# Refining a nanobody against RabP, one step at a time

The target is RabP, a Ras-related protein from Dictyostelium; Rab proteins are small GTPases that help direct membrane traffic. The binder is a nanobody of 118 residues, numbered straight along its chain.

Target sequence: MNPNKIIDLKIITVGNYGVGKSSILKRFHQVDLDDNTTGFKTKKFIIDNHHVSVQTWDTSGQERFCSLSSSFYRNCDGVILCFSVDNEDSFKALDLWRDELIKFGYFPDRVPFILVGNKFDLEFKKHVINSKMAQDWCKYQKLKYQVGVNKELPDIIYHETSIEKLVSIDEAFINICRQAFENKIKISLSKLNNNNNNNEENNNNNNNNENNNYNNVPIFQIGQKIRSCCYY

Starting binder sequence: EVQLQASGGGLVQPGGSLRLSCAASGITIQYYSMSWYRQAPGKQREVVATITINGILNYQDSVEGRFTISRDMAKNTVYLQMNSLKPEDTAVYFCNARNTIINDLNYWGQGTQVTVSS

Predicted structure:
């Protein structure tokens, strides 16, 4: 690995329209909430003495058409799944979002996900999704795709976020950025070992996770592809 | 609101030991580099020990081998075990939480006085 090379990370945020995805991204990039700039933004920082450049993407309303263009998820290093705690349909849609992303198998390695329950500052009587429901969903996702693999899928960590508690948004981004960075470092180390040893006997790599093989979950047991619309 | 509550300071004889605690609220310490700093009278504040997000430990040369930084994620608390204390260790000790991914997040606790004298 070149220690002077910038490590590029792509983080996408997905979820139903109106759950507050853009507000979360504006906080990460430190722009005003009134900023109407759309598309992707880039932020640079240092993790473990590595220069890192993170590009974030918002679906920008494509969720209304029940599909994501390939440009949003190509070369993705991390995913933020977002719902609103006051909106049951946004929570039910999480299965659709996650299943579609995994189903295409375009992730060459096991890409980390986090779950964000946004609008937590609303009065509790408006919360239709509580923390236990969200945590149970995260546990279910780990078990749901545990077929034919040597190890479990990465854990999905649940974060409750609000615009009125900016630390909550900050900690969610710290989590996904670090997970994406660590996964990318593992991938880079695995490729270096393979390039340095051009044979099948490279045995000193016995205790690693560099062998993330996205083909271990075939597209995987989903049978016929079904085009689905997002619920409203 | 973010609070870093430092405690455990006091008066101790040379060669003695103290354990400092920093209880955090309003943040989750696993997402921050946690450090102890100290400031002796008439001197600038200096870093003493750091535990990074991924658990790497860093110490100032003058305290390495005598001080140990640790954290307890369940209690959301960071510790500094100080052994073989010397008069040169006399200072106000401060707890710090920092992350540079977002806005250079930088939180400070109130200091706790450590005095090493005969």

Every structure and every outcome here is computed; nothing has been measured.

In the starting model, all three binding loops (CDRs) touch a surface built from target helices and strands. In CDR1, T28 and Y32 hydrogen-bond to the target's E171, while Y31 lies against H159, E171, I174 and N175. In CDR2, I53 rests on R178 and N54 hydrogen-bonds to D48. In CDR3, I101 and I102 sit among greasy target residues, including F28, F45, I47 and I174. This design is the first incumbent, the running best against which each step is compared.

## Step 1: Y107→I

This edit replaces an aromatic residue near the end of CDR3 with a smaller aliphatic one. It comes out far behind in the prediction, so the starting design remains the incumbent. Y107 has only a slight contact with the target's V167, and with isoleucine the model finds no placement it trusts. So small a contact doesn't explain so large a loss; tyrosine may matter more for supporting the loop than for touching the target.

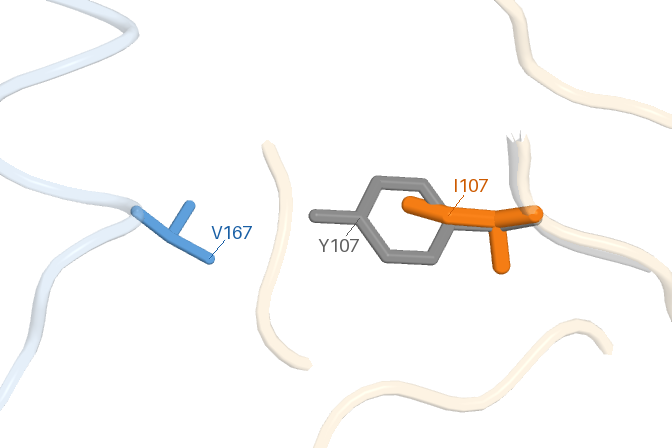
Y107→I laid onto the earlier pose, with the old side chain in gray, the new one in orange and the target's V167 in blue. These views use one predicted model apiece and draw its polar contacts as dashes; only those that persist from model to model count as bonds in the text.

## Step 2: N54→T/I56→K/I102→V

Two edits fall in CDR2 and one in CDR3, where I102 loses a single carbon. Together they come out ahead in the prediction and become the incumbent. T54 keeps the hydrogen bond to the target's D48 and adds contacts with D48, F181 and E182. K56 now comes near D48, where I56 had no steady partner, and the binder's T52 gains a hydrogen bond to D48. V102 keeps F28 and D170 but gives up F173 and I174. A positive lysine near a negative aspartate is a plausible help, though the three edits can't be separated.

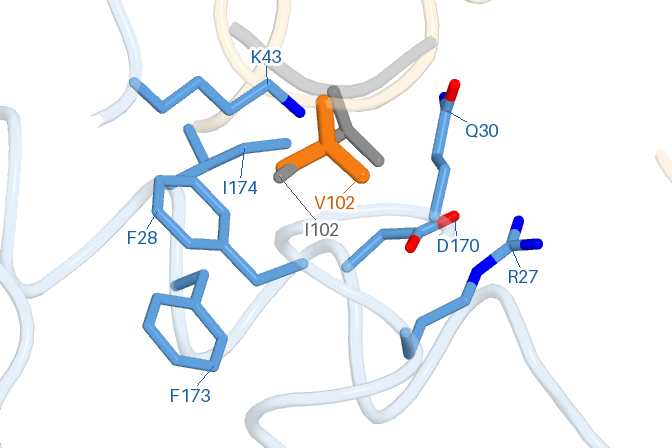
I102→V in CDR3, with the target's R27, F28, Q30, K43, D170, F173 and I174.

## Step 3: N99→Y

Here a small polar residue at the start of CDR3 becomes a large aromatic one. The variant comes out far behind in the prediction, and the incumbent stands. N99 rests against the target's I174; with tyrosine, the model loses its confident placement altogether. The likely reason is size: the new ring may need more room than this spot offers.

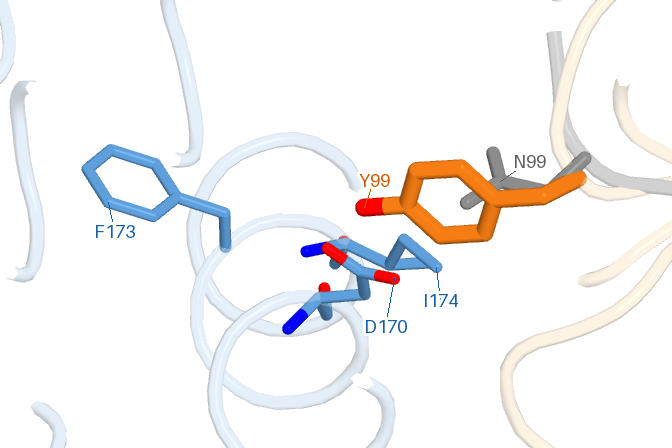
N99→Y laid onto the earlier pose, with the target's D170, F173 and I174.

## Step 4: T52→N

The single edit swaps one polar CDR2 residue for another, slightly larger. In the prediction it comes out far behind, and the incumbent is kept. T52 hydrogen-bonds to the target's D48, and no trustworthy placement survives the change. Asparagine can also form hydrogen bonds, so the loss of threonine's compact shape is a likelier cause than a loss of polarity.

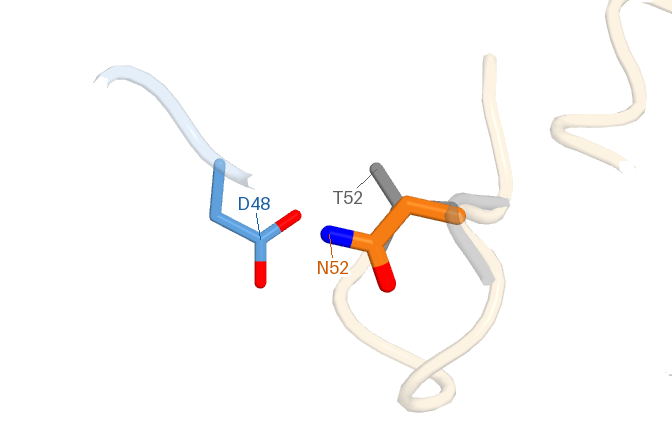
T52→N laid onto the earlier pose, with the target's D48.

## Step 5: Q30→M/Y31→G

Both edits are in CDR1: the binder's Q30 becomes greasy, and Y31 loses its whole side chain. The pair comes out far behind in the prediction, leaving the incumbent in place. Q30 makes only a faint contact with the target's R178, whereas Y31 covers H159, E171, I174 and N175. The model can't place the variant with confidence. Losing the broad tyrosine surface probably matters more, but the edits weren't tried apart.

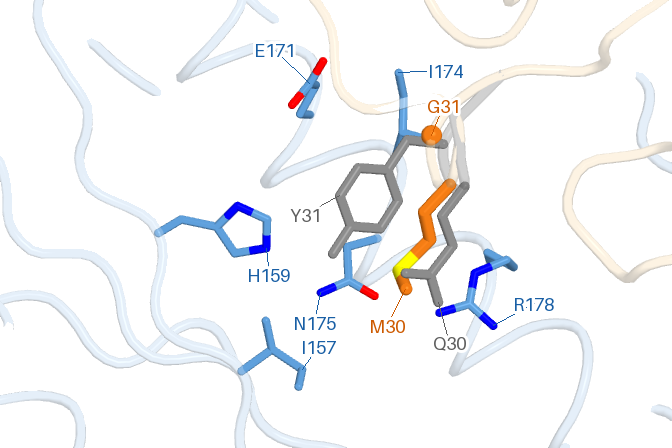
Y31→G and Q30→M laid onto the earlier pose, with the target's I157, H159, E171, I174, N175 and R178.

## Step 6: I53→N/N103→G/D104→N

One edit is in CDR2 and two are in CDR3. This combination comes out far behind in the prediction, and the incumbent carries on. I53 had lain against the target's I47 and R178; N53 keeps only R178, through a hydrogen bond. G103 gives up N103's hydrogen bond to the target's Q30, and position 104 has no steady contact either way. The hydrogen bonds from T52 and T54 to D48 disappear too. Placing a polar side chain where a greasy one met I47 may contribute, but the blame can't be assigned to one edit.

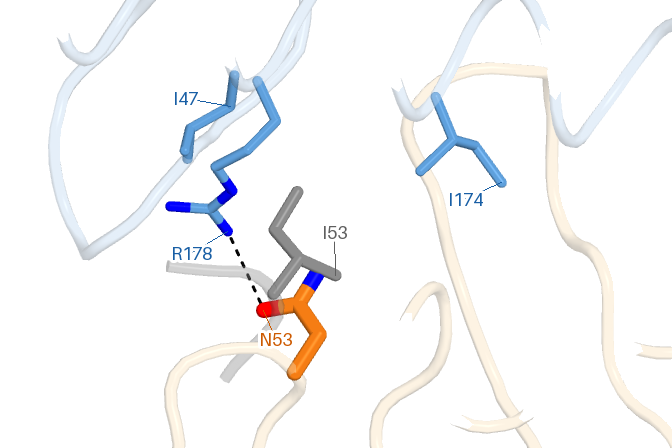
I53→N in CDR2, with the target's I47, I174 and R178.

## Step 7: I29→V/N103→G

The glycine at 103 returns, now paired with a slightly smaller CDR1 residue. This time the variant comes out ahead in the prediction and becomes the incumbent. Residue 29 touches nothing on the target before or after. G103 again loses the side-chain hydrogen bond to the target's Q30, but the backbone of V102 now makes one to that same residue. That replacement may offset the loss, and the result suggests that glycine at 103 alone did not sink the previous step.

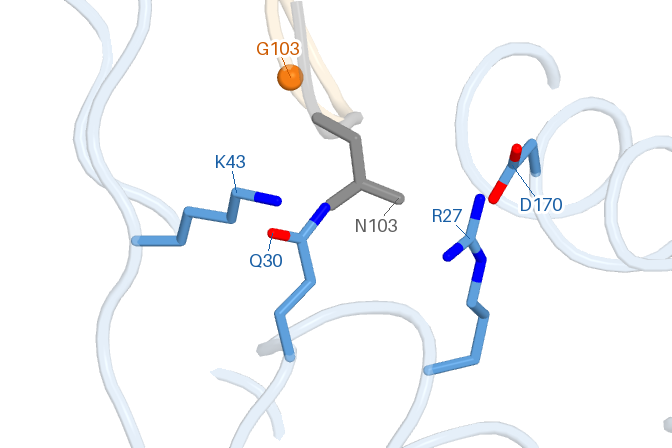
N103→G in CDR3, with the target's R27, Q30, K43 and D170.

## Step 8: T54→S/L105→G

Two side chains shrink, one in CDR2 and one in CDR3. The result comes out far behind in the prediction, so the incumbent is unchanged. T54 hydrogen-bonds to the target's D48 and also touches F181 and E182; L105 only grazes D170. No confident placement remains. Serine keeps threonine's hydroxyl but lacks its methyl group, so lost contact surface is a possible reason, though glycine at 105 may be equally to blame.

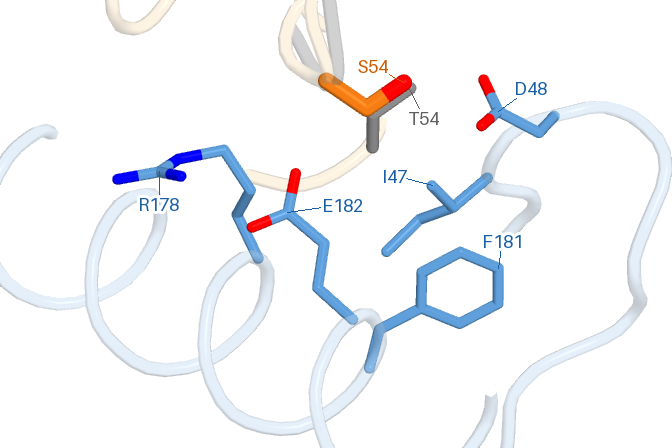
T54→S laid onto the earlier pose, with the target's I47, D48, R178, F181 and E182.

## Step 9: I27→L/Y32→F/G103→T

Two CDR1 edits join one in CDR3. In the prediction the variant comes out level with the incumbent, which is therefore retained. L27 keeps the same light contacts with the target's V167 and E171. F32 still lies against E171 but, without a hydroxyl, loses its hydrogen bond. T103 gains contact with the target's Q30, while V102's backbone hydrogen bond to Q30 vanishes. Gains and losses may simply balance.

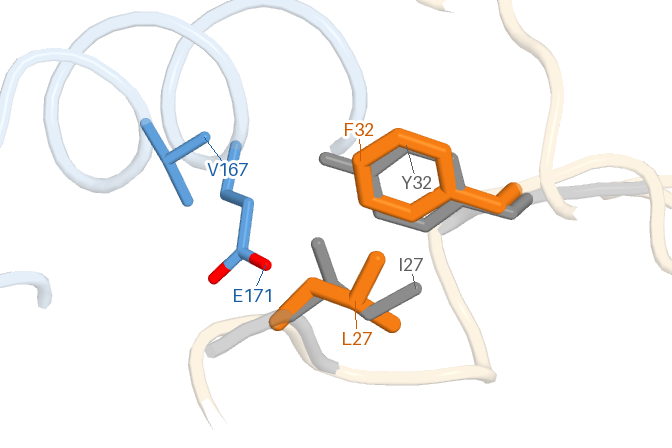
Y32→F and I27→L in CDR1, with the target's V167 and E171.

## Step 10: Q30→D/I53→E/T54→R

All three edits introduce charge, one in CDR1 and two in CDR2. They come out behind in the prediction, though not by the widest margin, and the incumbent holds. E53 forms a salt bridge with the target's R178, and R54 forms one with E182. In exchange, T54's hydrogen bond to D48 is lost, and D30 no longer touches the target. Nearby, I101's backbone hydrogen bond to K43 gives way to one from V102. The new salt bridges evidently don't make up for the combined changes, perhaps partly because D48 loses its threonine partner.

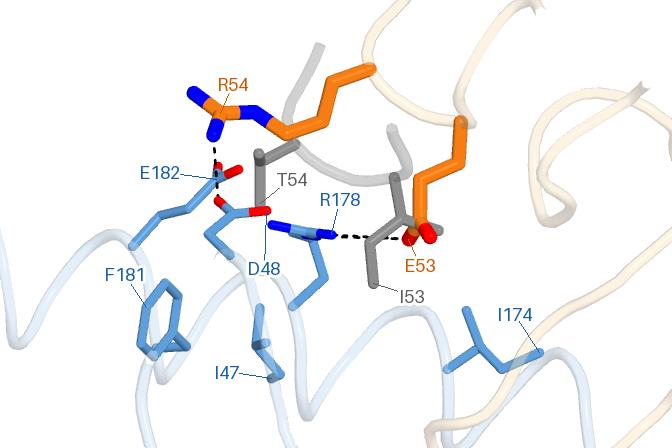
T54→R and I53→E in CDR2, with the target's I47, D48, I174, R178, F181 and E182.

## Step 11: N99→T

Position 99 changes again, this time to a compact residue. The edit comes out ahead in the prediction, and the variant is the new incumbent. T99 keeps the contact with the target's I174, and the binder's Y32 now reaches I174 as well, although I101's backbone hydrogen bond to K43 is lost. Threonine's methyl group probably suits a greasy isoleucine better than asparagine's amide does, without tyrosine's bulk.

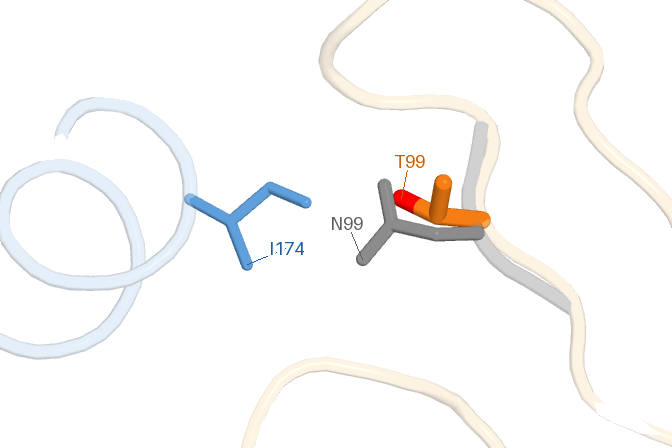
N99→T in CDR3, with the target's I174.

## Step 12: R98→A/D104→E/N106→D

Three CDR3 edits change residues that have no steady contact with the target. Together they come out ahead in the prediction and are carried forward as the incumbent. A98 and D106 still touch nothing, and E104 ends up near the target's D170, a like charge that should not help. The gains lie elsewhere: T100 pairs backbone to backbone with I46, and I101 reaches K43. Y32 and T99 lose I174, and I101 loses I47. The improvement may come from the loop settling differently, but the contacts don't show which edit is responsible.

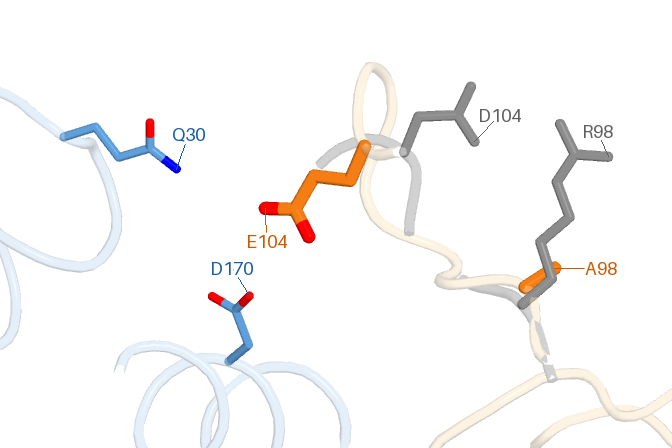
D104→E and R98→A in CDR3, with the target's Q30 and D170.

## Step 13: I27→F/Y31→R/I101→M

Two CDR1 edits accompany one at the center of CDR3. The variant comes out far behind in the prediction, and the incumbent remains. Y31 spans H159, E171, I174 and N175 on the target, and I101 touches F28, K43, F45, D170 and I174. No confident placement is found after the change. Replacing an aromatic ring with a charged chain at 31 is a reasonable suspect, but flexible methionine at 101 could also contribute.

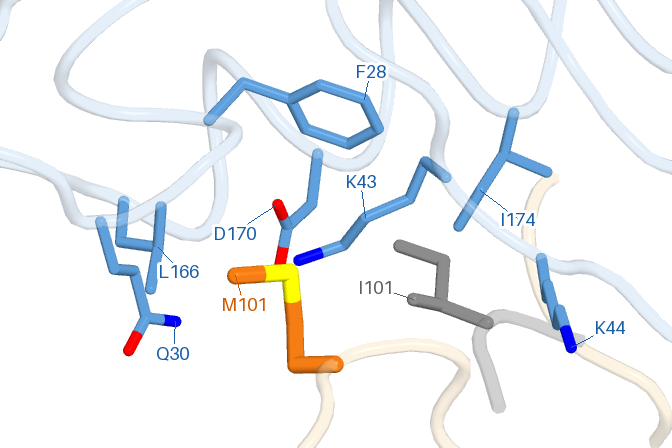
I101→M laid onto the earlier pose, with the target's F28, Q30, K43, K44, L166, D170 and I174.

## Step 14: T28→P/Y32→F

Both edits strike the CDR1 residues that hydrogen-bond to the target's E171. They come out far behind in the prediction, and the incumbent stays. T28 bonds to E171 through both backbone and side chain; proline has neither a backbone N–H nor a hydroxyl to offer. Because Y32→F was part of a level result earlier, proline is the likelier cause, though it was never tested alone.

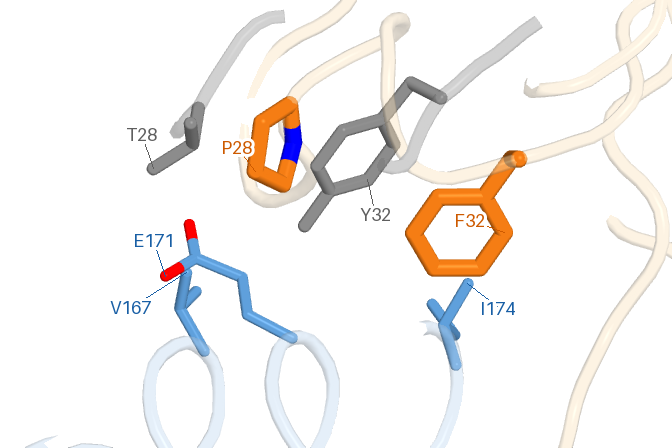
Y32→F and T28→P in CDR1, with the target's V167, E171 and I174.

## The resulting design

The overall best is the variant from step 12, which comes out far ahead of the starting design in the prediction.

Final binder sequence: EVQLQASGGGLVQPGGSLRLSCAASGITVQYYSMSWYRQAPGKQREVVATITITGKLNYQDSVEGRFTISRDMAKNTVYLQMNSLKPEDTAVYFCNAATTIVGELDYWGQGTQVTVSS

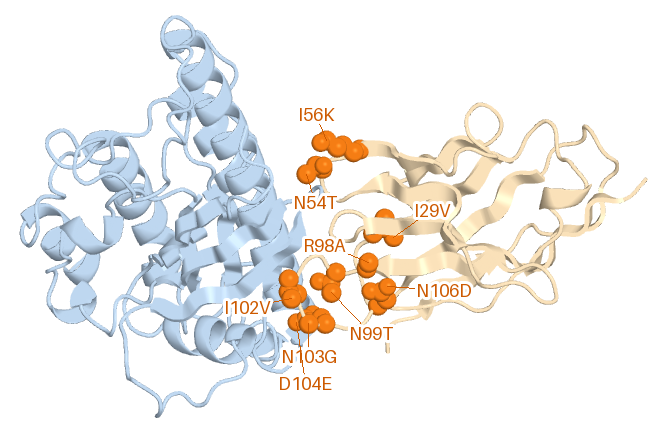
The whole final complex, with the target in pale blue, the binder in pale orange and the side chains that differ from the start as orange spheres.

## What this target wants from a binder

The predictions favor a binder that meets RabP with three kinds of chemistry. Along the helix, CDR1 does best with T28 beside E171 and an aromatic Y31 over H159, I174 and N175; both variants that removed Y31 fell far behind, though always with other edits. The hydroxyl of Y32 seems less critical.

Around D48, compact threonines at 52 and 54 are favored, with a lysine at 56 that forms a salt bridge to D48 in the final model. T52 is the best tested of these, since asparagine failed there alone. At 53, greasy isoleucine outlasted both polar and charged replacements, again in mixed sets.

In CDR3, I101 and V102 fill the greasy ground near F28, F45 and I46, while backbone hydrogen bonds link T100 to I46 and V102 to K44. Position 99 wants something small: threonine helped alone and tyrosine failed alone. Position 103 tolerates glycine, and Y107 is best left in place despite its slight contact.

What to avoid is bulk at 99, proline at 28 and the assumption that added salt bridges will repay lost contacts at 53 and 54. The acidic E104 near D170 is a feature the final design carries, not a proven advantage.